Q: The target is a bacterial DUF1330 domain-containing protein: MRYARAIIGTHRNRPLHDFMPDSAPAYLIGHITIKDEAKWARYRAGVPATLEPWGGELVFRGRRAAVLAGHHDATDTVVLRFPDLASLQGWFNSSAYQALIPVREQAADVVLVAYES
The starting binder is an antibody Fv: VH: EVQLVQSGAEVKKPGSSVKVSCKASGGDFSLSIISWVRQAPGQGLEWMGAILPLVDLTNYAQKFQGRVTITADESTSTAYMELSSLRSEDTAVYYCARLDLGRTDSNYWGQGTLVTVSS VL: NFMLTQPHSVSESPGKTVTISCTRSSGSIGSNAVQWYQQRPGSAPTTVIYENSKRPSGVPDRFSGSIDSSSNSASLTISGLKTEDEADYYCQSSDKGAFAYVFGGGTKLTVL

In silico complex, binder last:
């Protein structure tokens, strides 16, 4: 008898196989230094529409509170989750997202990194 | 649902200007990239420029910089392309094309507007 | 700034398969999504492939698109050719860092 049978949680008896995706989720982490707040707000308003066809969703947005160790110059961070790496790459290379890059570059310095899980 | 309807054909003299309209229906116009593309008789497609109303951003092909102006009126969901200092080689069919940021669909094309420049 | 190069023409018999190439001159073909348009004489272009390999609603599944990093190219493949497929075909991509379309020169497909 496997312990993986839902010892904890709501709807606790769902089999493990029901929640295994065909591939692992992928994450985009963006570290942001805002240069122009008005343009950043406009860029940010356009991004959600570009994510929807690719199953992307915002999972975190925050402002740097403190650097606890090491060095980190960016003031803001976002985390996006995608169903898989192919979806993340498809989104980034989409005509819709690419159209926002000129305003993104005027609005902020960014480091965008894709992660597999 | 999503449609683009362009203004009618025009005949212009060299040195004049033309302004072509492209009325969009369906979707959110402010979240659309409207491109202008022309095609001279027997030739390929040539990108002229685009507008994204959401961020008030325009971009023009270098060939047309200084002669083309692309604008949008969000209240009427209409984009405009104005080409000045017309020459005979500007005779072409002018298309608008629309890409919605929030859709999985492809670009939608207007029906085209023939502009003839002749003396 | 980059160019997209297509063959000027291709021809093939009904029922066969044709592939139209679209080669990018600089930068990676994978950096920007590739669209394919069909244009019949006297008509506006219509999209047959977007975002490298996706078909709009109403486009038959005998139309397929792909990209190949080793040759730095995109391809439109039409299987089970029909006479109504006779048209001009254009590939299109965008320039990185700006919203600017780059079109291939177009390919005339003749179905004999």
């Amino acid at each position: 008898m496997r312990y993986a049978r839902a010892i904890i949680g709501t709807h606790r008896n769902r089999p493990l196989h029901d929640f295994m995706p065909d591939s692992a989720p992928a994450y985009l982490i963006g570290h942001i230094t805002i240069k122009d707040e008005a343009k950043w707000a406009r860029y940010r308003a356009g991004v959600p529409a570009t994510l929807e066809p690719w199953g992307g969703e915002l999972v975190f947005r925050g402002r740097r509170a403190a650097v606890l160790a090491g060095h980190h110059d960016a003031t803001d961070t976002v985390v996006l989750r995608f169903p898989d790496l192919a979806s993340l790459q498809g989104w980034f290379n989409s005509s819709a997202y690419q159209a926002l890059i000129p305003v993104r570059e005027q609005a902020a310095d960014v480091v965008l990194v894709a992660y597999e899980s | 649902e999503v449609q683009l309807v362009q203004s009618g054909a025009e005949v212009k003299k060299p040195g004049s200007s033309v302004k072509v309209s492209c009325k969009a229906s369906g979707g959110d116009f402010s979240l659309s990239i409207i491109s202008w593309v022309r095609q001279a008789p027997g030739q390929g497609l040539e990108w002229m420029g685009a507008i994204l109303p959401l961020v008030d951003l325009t971009n023009y092909a270098q060939k047309f910089q200084g002669r083309v102006t692309i604008t949008a009126d969000e209240s009427t969901s209409t984009a405009y392309m104005e080409l000045s200092s017309l020459r005979s080689e500007d005779t072409a069919v002018y298309y608008c094309a629309r890409l919605d940021l929030g859709r999985t669909d492809s670009n939608y094309w207007g029906q085209g507007t023939l502009v003839t420049v002749s003396s | 700034n980059f160019m997209l190069t297509q063959p000027h023409s291709v021809s093939e018999s009904p029922g066969k398969t044709v592939t139209i190439s679209c080669t990018r001159s600089s930068g990676s073909i994978g950096s920007n999504a590739v669209q394919w348009y069909q244009q019949r004489p006297g008509s506006a272009p219509t999209t047959v492939i977007y975002e490298n390999s996706k078909r709009p609603s109403g486009v038959p599944d005998r139309f397929s698109g792909s990209i190949d990093s080793s040759s730095n190219s995109a391809s439109l493949t039409i299987s089970g050719l029909k006479t109504e497929d006779e048209a001009d075909y254009y590939c299109q991509s965008s320039d990185k860092g700006a919203f600017a379309y780059v079109f291939g020169g177009g390919t005339k497909l003749t179905v004999l």
Where do they meet?

A: On a mostly helical surface. The heavy chain (HC) packs against target residues including Pro53, Ala96, Ala99 and Pro102, while the light chain (LC) hydrogen-bonds to target Asn93 and Gln98. Numbering runs sequentially along each chain. All structures and outcomes here are computed predictions, untested by experiment.

Q: True or false: with LC Asn32 to His and LC Gly97 to Leu, predicted binding falls below that of the parent, the best design so far.

A: True, it is predicted to bind less well. In the parent, LC Asn32 hydrogen-bonds to target Gln98, and LC Gly97 grazes target Gln98, Ile101 and Pro102. Larger side chains may crowd this spot, but the mutant has no reliable pose, and neither mutation can be blamed alone.

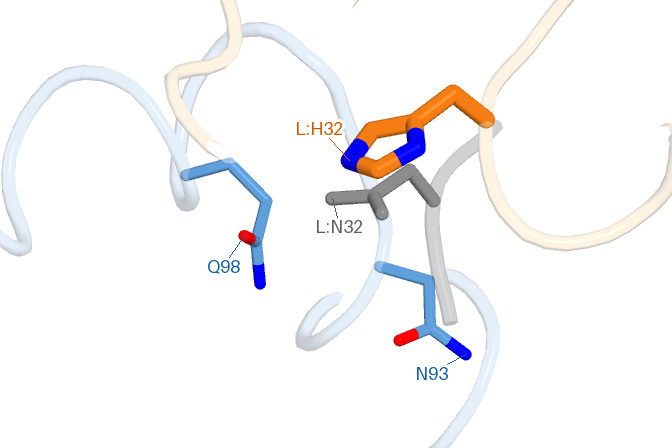
LC Asn32 to His, with the old side chain gray, the new one orange, and target Asn93 and Gln98 blue. The close-ups each come from a single predicted structure, whose polar contacts are dashed; the description keeps to bonds found in a majority of the models.

Q: What is the expected binding outcome of HC Ile33 to Asp?

A: Probably diminished binding. This CDR-H1 isoleucine rests on target Ala99. The mutant's placement is uncertain, but an alanine methyl group offers a carboxylate nothing to replace the water it would shed.

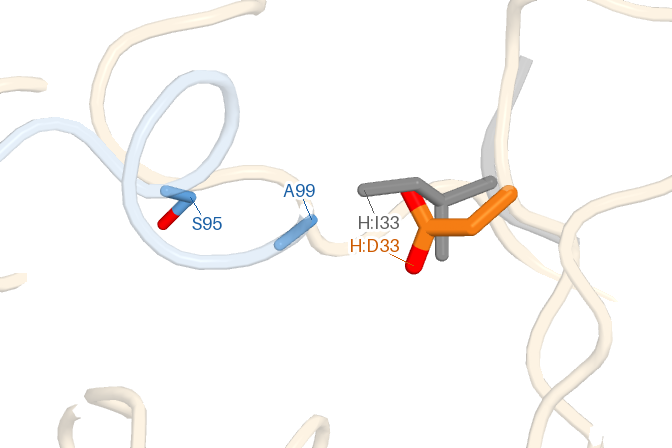
HC Ile33 to Asp, laid onto the parent's pose beside target Ser95 and Ala99.

Q: What's the predicted outcome of HC Thr104 to Phe?

A: A reduction in modelled binding. The threonine, in CDR-H3, lies against target Pro53. A phenyl ring may be too large there, though there is no dependable structure to confirm it.

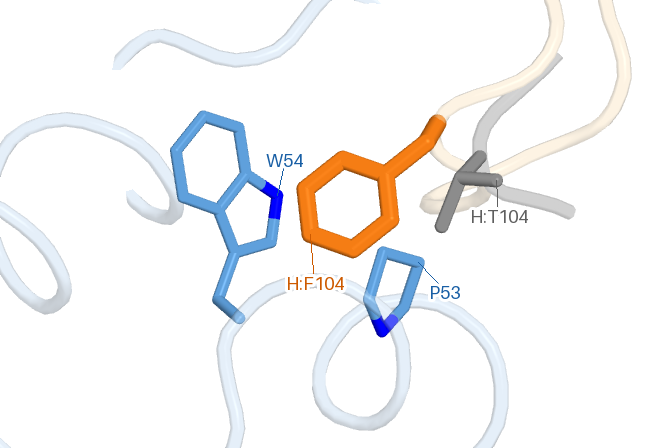
HC Thr104 to Phe, overlaid on the parent's pose with target Pro53 and Trp54.

Q: Is binding enhanced by LC Gly30 to Gln?

A: No, it is predicted to be essentially unaltered, so the parent stays. This CDR-L1 glycine hydrogen-bonds to target Asn93 through its backbone. Glutamine could do likewise, although its pose is unresolved.

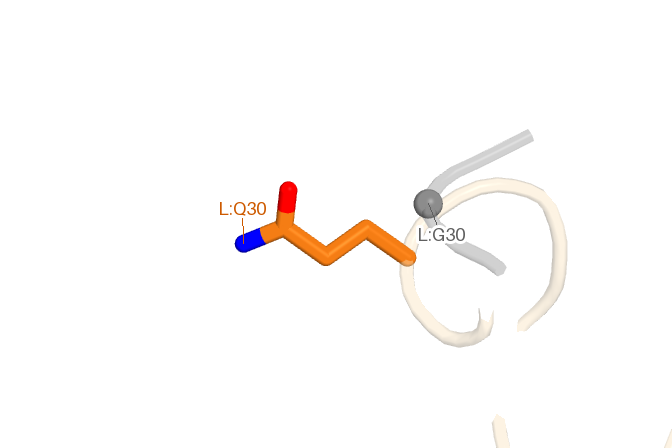
LC Gly30 to Gln, with no target residue near enough to draw.

Q: True or false: with HC Leu101 to Asp, the antibody is no longer expected to bind as well as the parent.

A: True, predicted binding is weaker. The CDR-H3 leucine packs against target Ala96. The mutant cannot be placed confidently, but a short, charged side chain probably suits that nonpolar contact poorly.

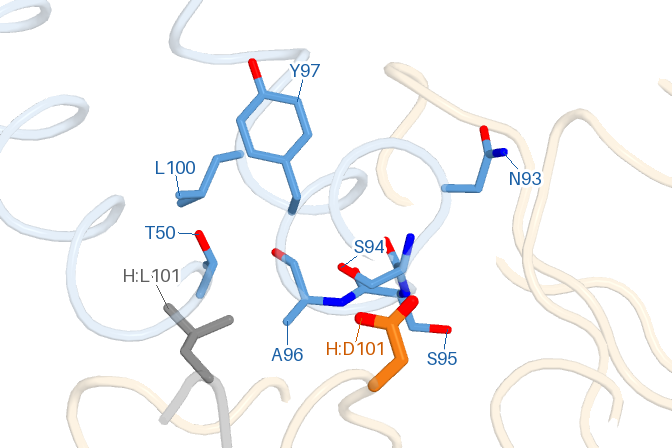
HC Leu101 to Asp, laid onto the parent's pose near target Thr50, Ala96 and Leu100.

Q: What is the expected outcome of HC Leu31 to Tyr?

A: Probably much improved binding, and this mutant becomes the parent. In CDR-H1, leucine only brushes target Ala49, whereas tyrosine packs against it, plausibly because the ring reaches farther. HC Val55 also gains contact with target Leu100, and LC Glu51 with target Ser94.

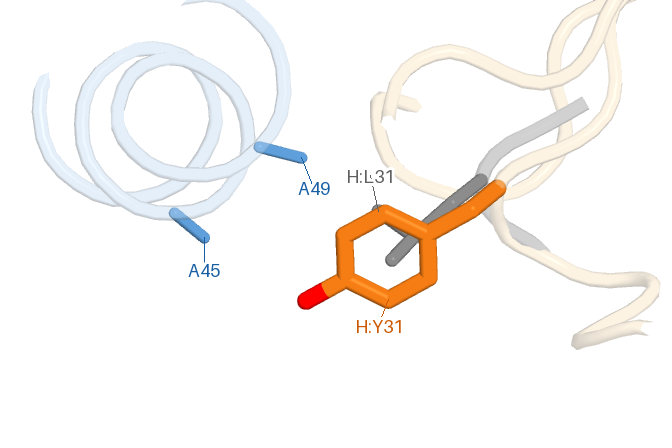
HC Leu31 to Tyr beside target Ala45 and Ala49.

Q: What's the binding outcome of HC Gly102 to Leu with HC Arg103 to Trp?

A: A large predicted reduction. Both original CDR-H3 residues skim target Pro53, and the glycine also skims target Ala49. Such light contacts do not explain the loss, and no trustworthy pose emerges. The pair may disturb the loop's shape.

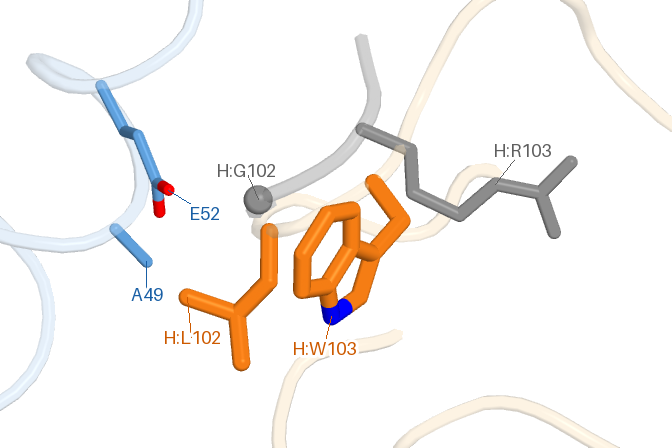
HC Gly102 to Leu and HC Arg103 to Trp, overlaid on the parent's pose with target Ala49 and Glu52.

Q: Is binding enhanced by LC Glu51 to Trp?

A: No, it is predicted to be greatly diminished. The CDR-L2 glutamate sits against target Trp54 and Ser94. A bulky indole may not fit there, though the mutant's geometry is uncertain.

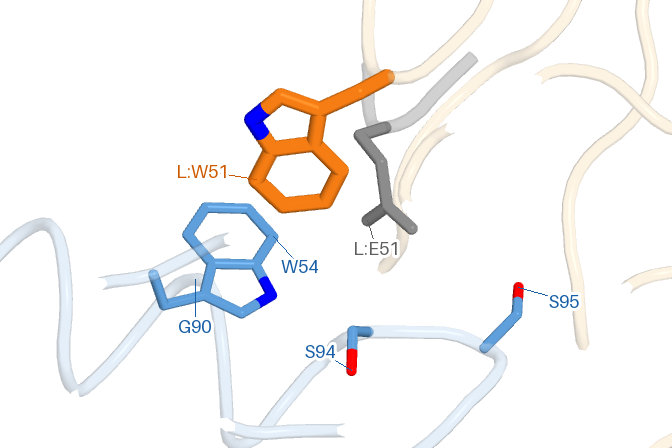
LC Glu51 to Trp near target Trp54, Ser94 and Ser95.

Q: True or false: with LC Ala98 to Lys, predicted binding falls short of the parent's.

A: False; it is predicted to bind far better and becomes the parent. In CDR-L3, alanine grazes target Pro102, and lysine only grazes target Gln98 and Pro102, which hardly explains the gain. The effect may be indirect, since HC Tyr31 now hydrogen-bonds to the backbone of target Ala45.

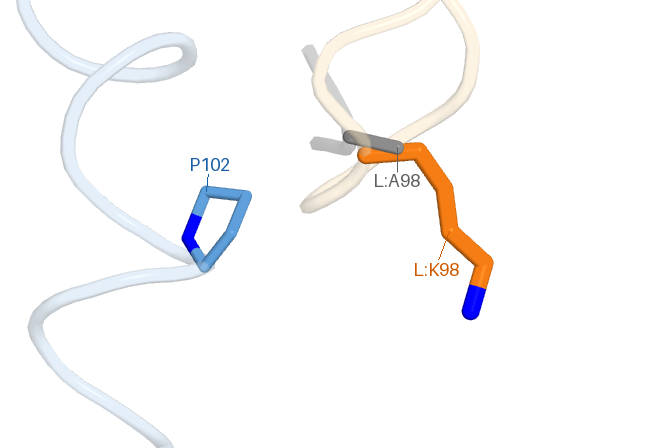
LC Ala98 to Lys beside target Pro102.

Q: What is the expected binding outcome of LC Lys96 to Ser?

A: Probably unchanged binding, so the lysine stays. At this CDR-L3 position, serine turns a glancing contact with target Gln98 into a hydrogen bond. Such a bond may do little more than replace one with water.

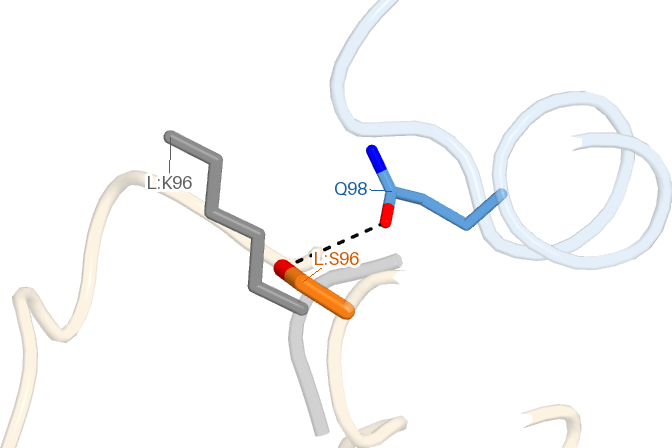
LC Lys96 to Ser beside target Gln98.

Q: And what's the outcome of LC Lys96 to Leu?

A: A large reduction in predicted binding. Leucine packs against target Gln98, which lysine scarcely reaches, but the backbone hydrogen bond from LC Gly97 to that glutamine disappears. That bond may be worth more than the added packing.

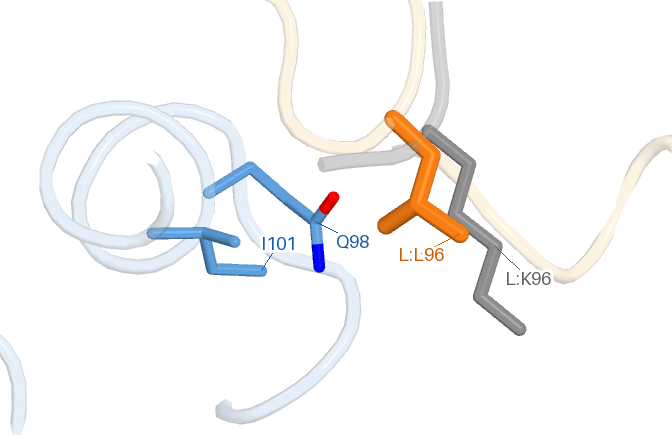
LC Lys96 to Leu near target Gln98 and Ile101.

Q: Is binding enhanced by HC Leu101 to Ile with LC Asn32 to Met?

A: No, computed binding is greatly diminished. Isoleucine keeps leucine's contacts with target Thr50 and Ala96 and adds Ala49, while methionine trades asparagine's hydrogen bond to target Gln98 for packing. HC Tyr31 loses its bond to target Ala45, and target Ser95 loses both HC Leu99's packing and a hydrogen bond from LC Gln35. The lost bonds probably matter, but the two mutations' effects cannot be separated.

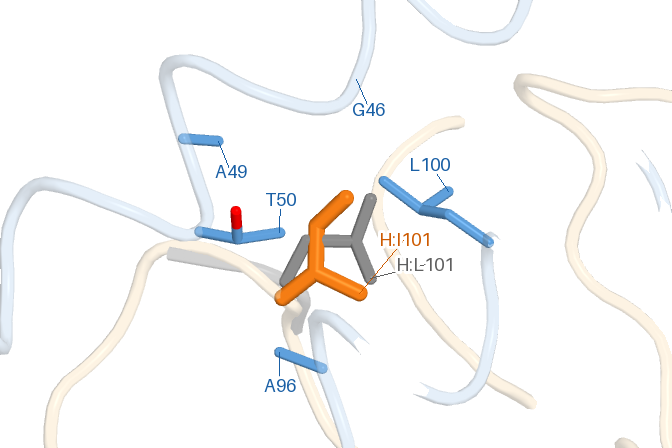
HC Leu101 to Ile among target Ala49, Thr50 and Ala96.

Q: True or false: with HC Leu54 to Phe and HC Asp56 to Ser, modelled binding is weaker than the parent's.

A: True, it is predicted to bind far less well. In CDR-H2, leucine makes a backbone hydrogen bond to target Arg42 and touches Ala45; phenylalanine meets target Gly46 and Leu100 instead. Aspartate brushes target Arg42, while serine finds no steady partner. HC Tyr31 also trades target Ala45 and Ala49 for Gly46, suggesting that the pair displaces it.

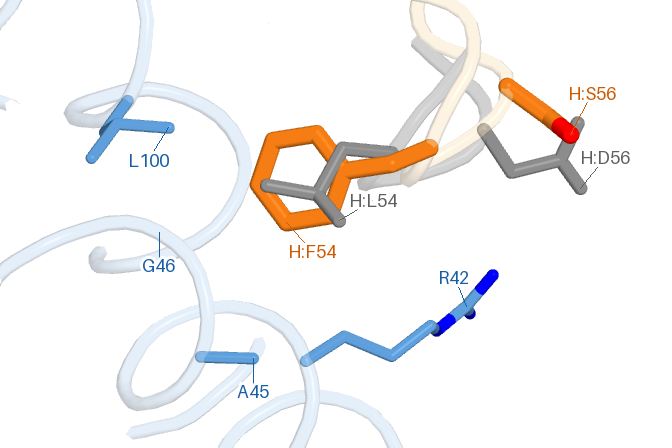
HC Leu54 to Phe and HC Asp56 to Ser with target Arg42, Ala45, Gly46 and Leu100.

Q: What is the expected outcome of HC Thr104 to Pro with LC Lys54 to Tyr?

A: Probably improved binding, and both are carried forward. In this parent the threonine only grazes target Ala96, whereas proline packs against target His11 and Pro53. In CDR-L2, lysine's contact with target Trp54 gives way to tyrosine's with target His11. LC Glu51 also gains a hydrogen bond to target Ser95. Both rings plausibly suit the histidine's flat surface, but neither earns the credit alone.

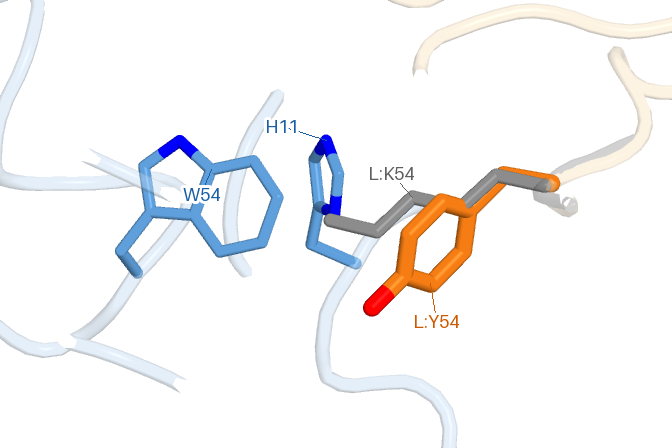
LC Lys54 to Tyr near target His11 and Trp54, with the old binder laid onto the new pose.

Q: What's the binding outcome of LC Gly97 to Ile?

A: A predicted reduction. Glycine's backbone hydrogen bond to target Gln98 is lost, and isoleucine merely skims target Pro102. The pose shifts, with HC Asp56 now against target Arg42. A branched side chain may prevent CDR-L3's close approach.

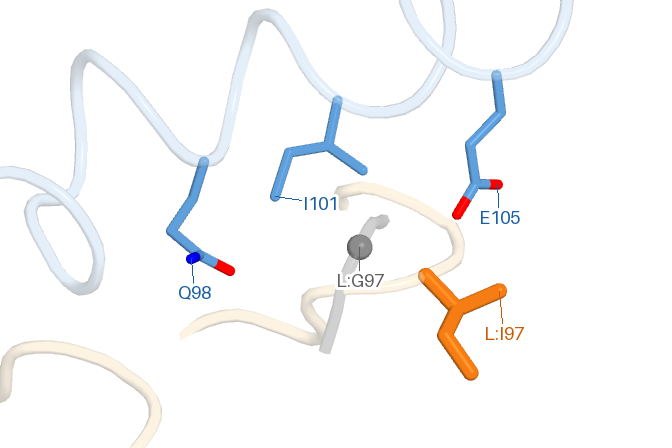
LC Gly97 to Ile near target Gln98, Ile101 and Glu105.

Q: Is binding enhanced by LC Ser31 to Asn?

A: No, it is expected to be essentially unaltered, and the serine stays. Either residue makes only faint contact from CDR-L1 with target Asn93 and Gln98, so little seems to depend on this swap.

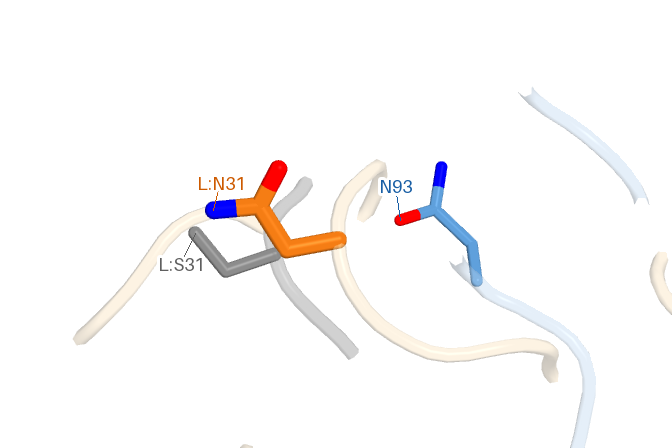
LC Ser31 to Asn beside target Asn93.

Q: Which design ranks highest overall?

A: The one combining HC Leu31 to Tyr, HC Thr104 to Pro, LC Lys54 to Tyr and LC Ala98 to Lys. Its interface is confidently modelled, and it is predicted to bind far better than the start.
Its sequence is: VH: EVQLVQSGAEVKKPGSSVKVSCKASGGDFSYSIISWVRQAPGQGLEWMGAILPLVDLTNYAQKFQGRVTITADESTSTAYMELSSLRSEDTAVYYCARLDLGRPDSNYWGQGTLVTVSS VL: NFMLTQPHSVSESPGKTVTISCTRSSGSIGSNAVQWYQQRPGSAPTTVIYENSYRPSGVPDRFSGSIDSSSNSASLTISGLKTEDEADYYCQSSDKGKFAYVFGGGTKLTVL

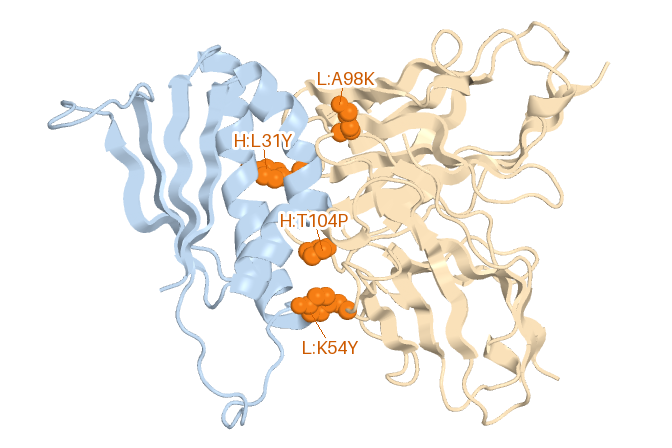
The final complex, with the target pale blue, the binder pale orange, and side chains that differ from the start as orange spheres.

Q: What does this target want from a binder?

A: The predictions favor hydrophobic packing over its helical alanines: HC Ile33 on target Ala99, HC Leu101 on target Ala96, and HC Tyr31 on target Ala49, with a hydrogen bond to the target's Ala45 backbone. They also favor HC Pro104 and LC Tyr54 together at target His11, and lysine at LC position 98, for unclear reasons.

Polar contacts complete the preferred interface: the LC Asn32 amide and LC Gly97 backbone at target Gln98, the CDR-L1 backbone at target Asn93, and LC Gln35 and Glu51 at target Ser95.

The predictions disfavor aspartate against those alanines, bulky replacements for LC Glu51 or Gly97, and phenylalanine at HC position 104, as well as the paired mutations at HC 54 and 56 and at HC 102 and 103. Added packing also fares poorly when it costs a hydrogen bond to target Gln98.